Researcher: The target is olivetolic acid cyclase from Cannabis sativa: MAVKHLIVLKFKDEITEAQKEEFFKTYVNLVNIIPAMKDVYWGKDVTQKNKEEGYTHIVEVTFESVETIQDYIIHPAHVGFGDVYRSFWEKLLIFDYTPRK

The starting minibinder is: MTITFLLRFKDEDTGENVVIKIIIEFDEDKDEFVSLKIEILEGNDISFRNLAKTNNIMLSVMLEYKDPEELAEKVVEKLKEFFPNAEVEYEIN

Modeller: All structures and effects here are computed predictions, not binding measurements.

Researcher: If we introduce L36→V/A52→F/L63→M into the binder, should we expect it to improve?

Modeller: No, expect a decline. F52 reaches target H5, I73, H78 and I94, where alanine only grazes I73, while V36 and M63 keep their predecessors' partners. The added contacts don't explain the loss, and no single mutation can be blamed.

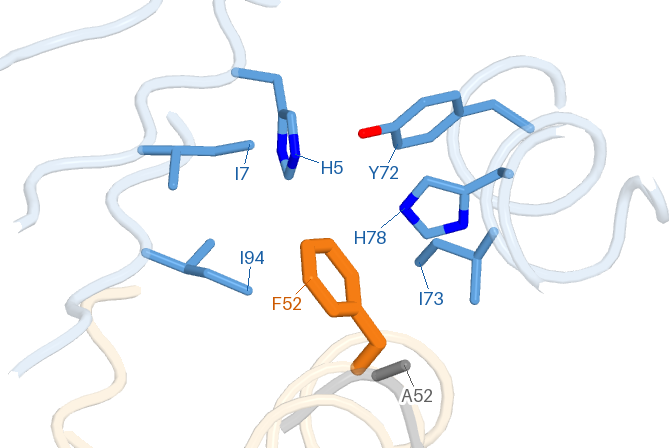
A52→F near target H5, I73, H78 and I94, with the old side chain gray, the new one orange and target residues blue. Throughout, dashed lines are the polar contacts of just the one model drawn; the text goes by what most predictions agree on, which may be fewer bonds.

Researcher: Does F48→G/N56→Y bind less or more avidly than the parent sequence?

Modeller: About equally, by prediction. Glycine gives up the ring's packing against target H78, G82 and W89. Tyrosine trades a side-chain hydrogen bond to target Q70 for broader packing, which might compensate.

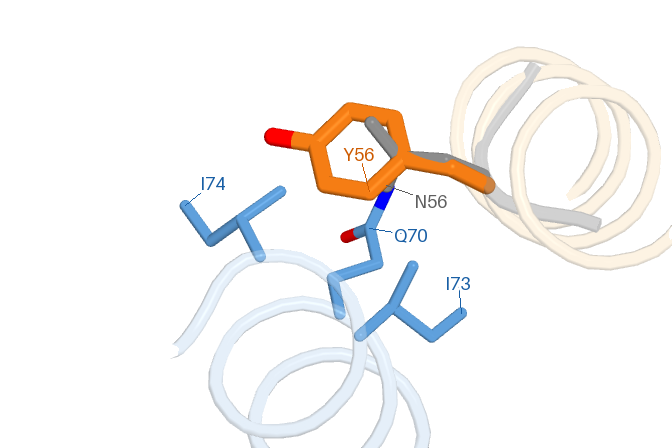
N56→Y beside target Q70, I73 and I74.

Researcher: Which direction does affinity move with E39→M?

Modeller: Downward, in the model. On the binder's third strand, glutamate hydrogen-bonds to target Y55. Methionine keeps only the contact with target L93, suggesting that this position needs a polar partner for the tyrosine.

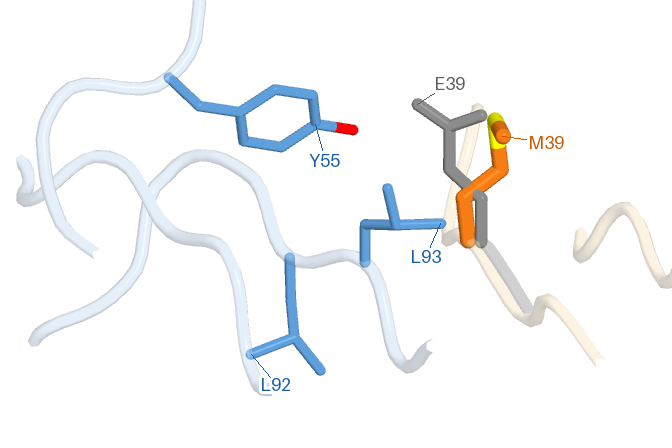
E39→M beside target Y55, L92 and L93.

Researcher: Would R49→N/L63→F tighten or loosen the grip?

Modeller: Loosen it greatly, the model predicts. Both sit on the binder's first helix. Short, neutral asparagine loses arginine's salt bridge to target D83, and phenylalanine retains target V66 but loses E67. Either could be responsible.

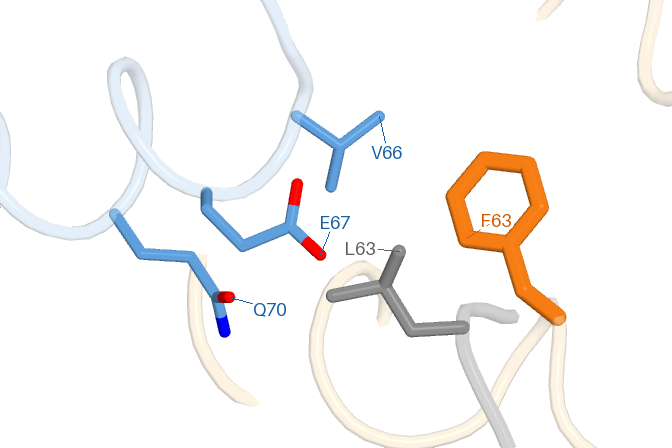
L63→F near target V66, E67 and Q70.

Researcher: Explain what N55→H does to binding.

Modeller: It enhances predicted binding, and this variant becomes the parent sequence. On the same helix, histidine preserves the hydrogen bond to target D96 and the contact with I73, while also reaching I94. Its ring probably suits a spot where polar and hydrophobic groups meet.

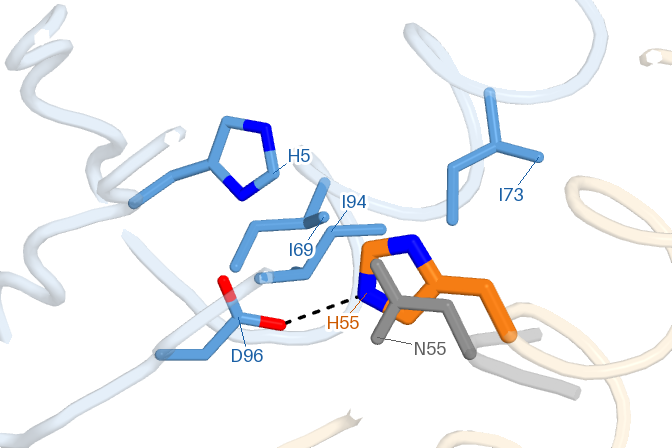
N55→H among target I73, I94 and D96.

Researcher: Should we expect an improvement from T4→I?

Modeller: No, expect no meaningful change. Neither residue at this first-strand position makes lasting contact with the target, and threonine stays.

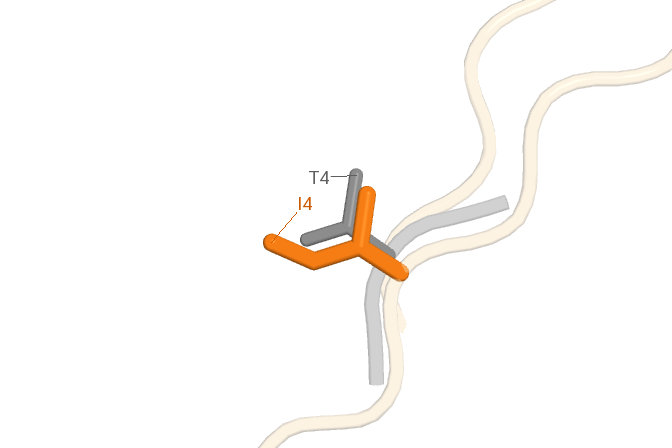
T4→I, with no target residue close enough to draw.

Researcher: Is L7→F/K37→L/D45→E a less or more avid binder?

Modeller: More avid, by prediction, so all three carry forward. In the binder's loop, the longer E45 forms a salt bridge with target K12, whereas aspartate pairs with R86. L37 lies against target L93 and F95, as lysine does, and position 7 stays off the interface. This trial cannot divide the credit.

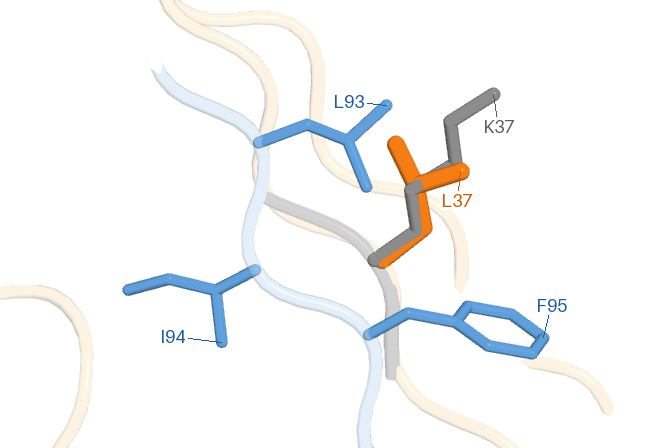
K37→L beside target L93, I94 and F95.

Researcher: Where does affinity go with F48→G alone?

Modeller: Its predicted value stays about level, so the parent sequence stands. Packing against target H78 and G82 gives way to a backbone hydrogen bond with D83, apparently an even trade.

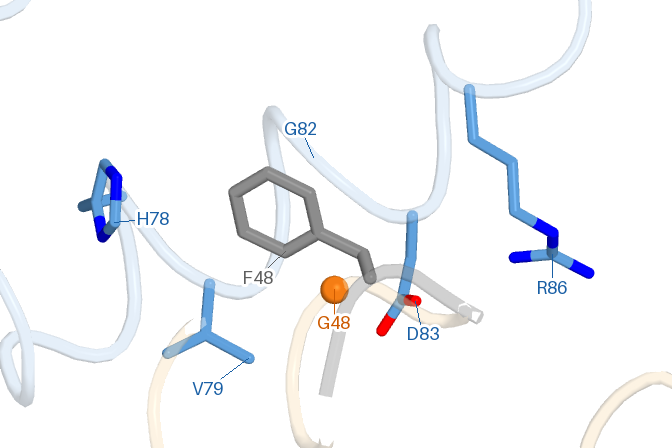
F48→G near target H78, G82 and D83.

Researcher: Would F48→Q/M58→I tighten or loosen the hold?

Modeller: Neither, the model suggests. Glutamine replaces the ring's packing on target H78 with a hydrogen bond, touches V79 and G82, and bonds through its backbone to D83. Binder position 58 has no stable target contact either way. Position 48 seems to accept very different chemistries.

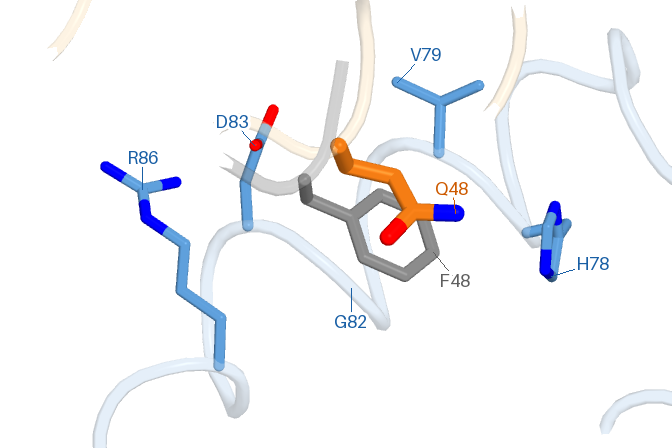
F48→Q near target H78, V79, G82 and D83.

Researcher: What does N44→K/N56→H do to binding?

Modeller: It leaves predicted binding essentially unchanged. K44 adds a salt bridge to target E90, and its backbone bond moves from target R86 to W89. H56 loses the hydrogen bond to target Q70 but still rests against it. The effects may cancel, or both may be small.

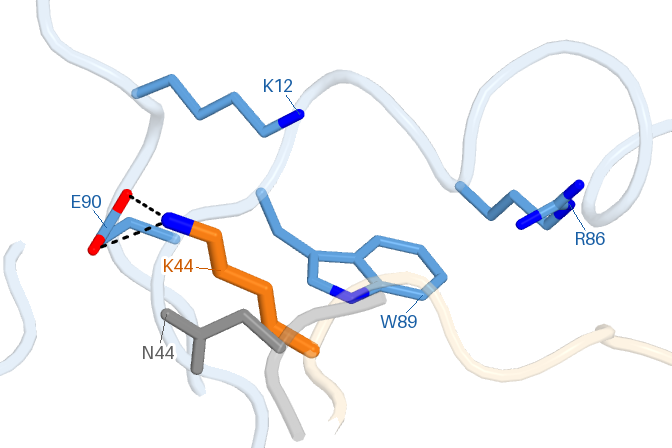
N44→K near target R86, W89 and E90.

Researcher: If we revert with L37→K, should the binder improve?

Modeller: No, expect little difference, and leucine stays. Both residues lie against target L93 and F95, lysine presumably using its hydrocarbon stem. That points to L7→F, D45→E or both as the source of the earlier gain.

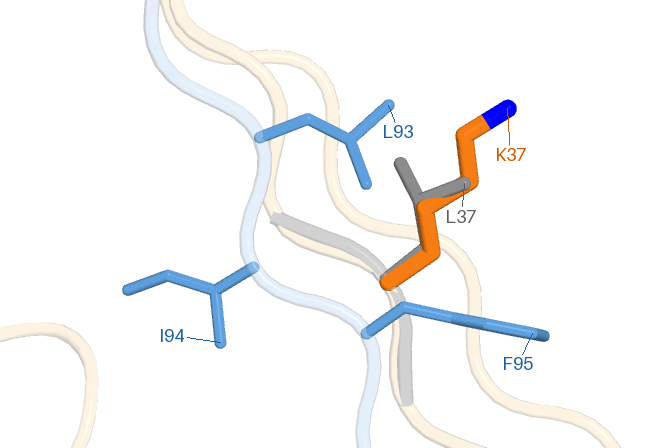
L37→K beside target L93, I94 and F95.

Researcher: Does I38→L/L63→N bind less or more avidly?

Modeller: Less avidly, in the prediction. L38 preserves the backbone pairing with target I94, but N63 loses leucine's contacts with target V66 and E67. Losing that hydrophobic side chain is a plausible cause, though the strand mutation may contribute.

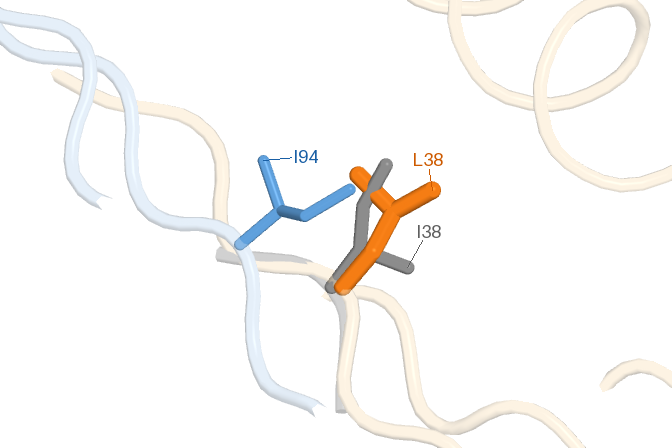
I38→L beside target I94.

Researcher: Which way does affinity move with N44→V/F48→G?

Modeller: Slightly upward, as computed, and both enter the parent sequence. Valine keeps the contact with target E90, adds packing on W89 and shifts its backbone bond from R86 to W89. G48 again exchanges ring packing for a bond to target D83. Since F48→G alone changes little, valine probably supplies the edge, by itself or together with glycine.

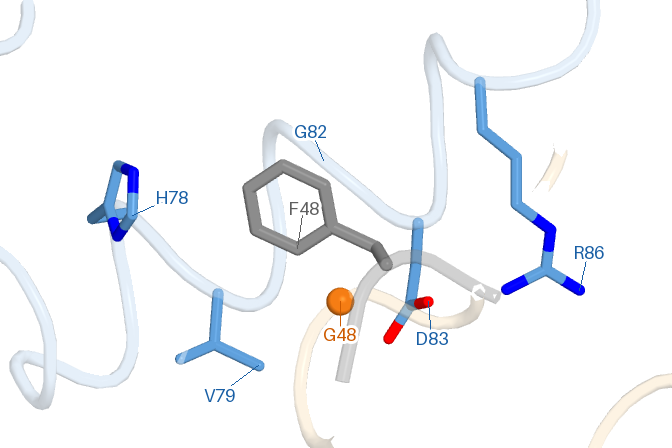
F48→G near target H78, G82, D83 and R86.

Researcher: Would E45→D/N56→F tighten or loosen the grip?

Modeller: Neither is expected, and neither mutation is kept. D45 swaps the salt bridge with target K12 for one with R86. F56 loses the side-chain hydrogen bond to target Q70 but spreads across Q70, I73 and I74, much as tyrosine does.

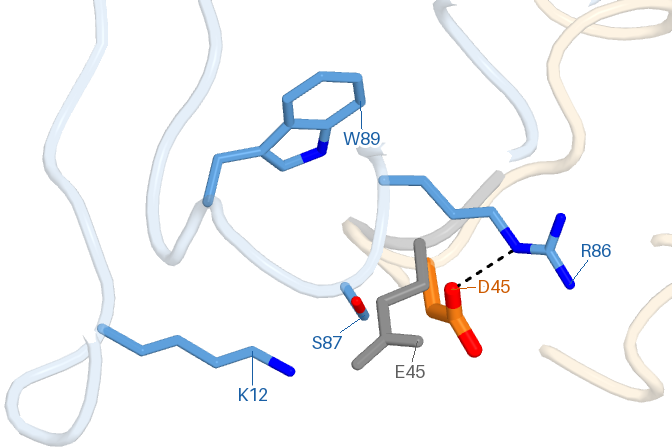
E45→D near target K12, R86 and S87.

Researcher: Explain how D27→R/L37→F/E45→Y affects binding.

Modeller: It impairs predicted binding. Tyrosine forfeits the salt bridge to target K12. R27, on the second strand, loses a marginal contact with target R100 and might be repelled by it, while F37 keeps leucine's partners. The charge changes are plausible causes, but neither is isolated.

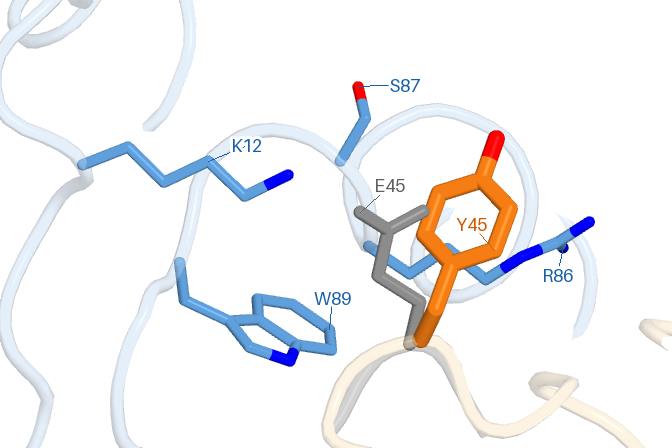
E45→Y near target K12, R86 and S87.

Researcher: Which design ranks highest overall?

Modeller: The one carrying L7→F/K37→L/N44→V/D45→E/F48→G/N55→H. It is predicted to bind far better than the start, with a confidently modelled interface: MTITFLFRFKDEDTGENVVIKIIIEFDEDKDEFVSLLIEILEGVEISGRNLAKTHNIMLSVMLEYKDPEELAEKVVEKLKEFFPNAEVEYEIN

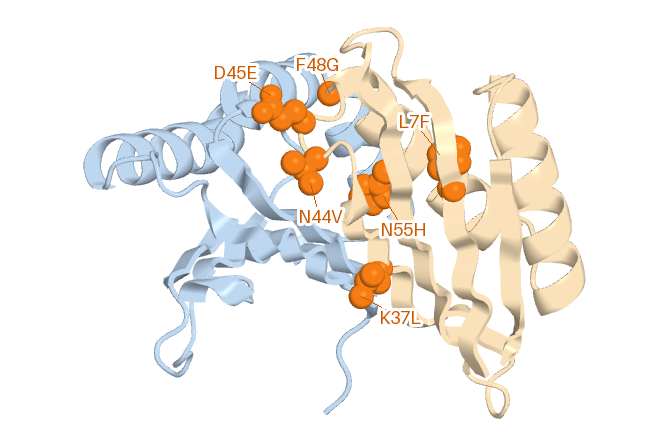
The final complex, with the target pale blue, the binder pale orange and side chains that differ from the start as orange spheres.

Researcher: What does this target want from a binder?

Modeller: The predictions favor a strand, a loop and a helix working together. Binder V34, L36, I38 and I40 pair backbone to backbone with target T98, D96, I94 and L92. Along that strand, leucine or lysine at 37 can cover target L93 and F95, while 39 favors glutamate for its bond to target Y55.

In the loop, the preference appears to be valine at 44 against target W89, and an acid at 45 near target K12 or R86.

On the helix, the clearest evidence supports histidine at 55, which combines packing with a bond to target D96. Binder L59 and L63 cover the patch around target V66, and binder N56 and S60 hydrogen-bond to target Q70. Positions 48 and 56 seem tolerant.

The predictions argue against methionine at 39 and, less certainly because those mutations come in groups, against replacing binder R49 or L63 or removing the acid at 45. Adding aromatic bulk just to touch more of the target brings no reliable predicted gain.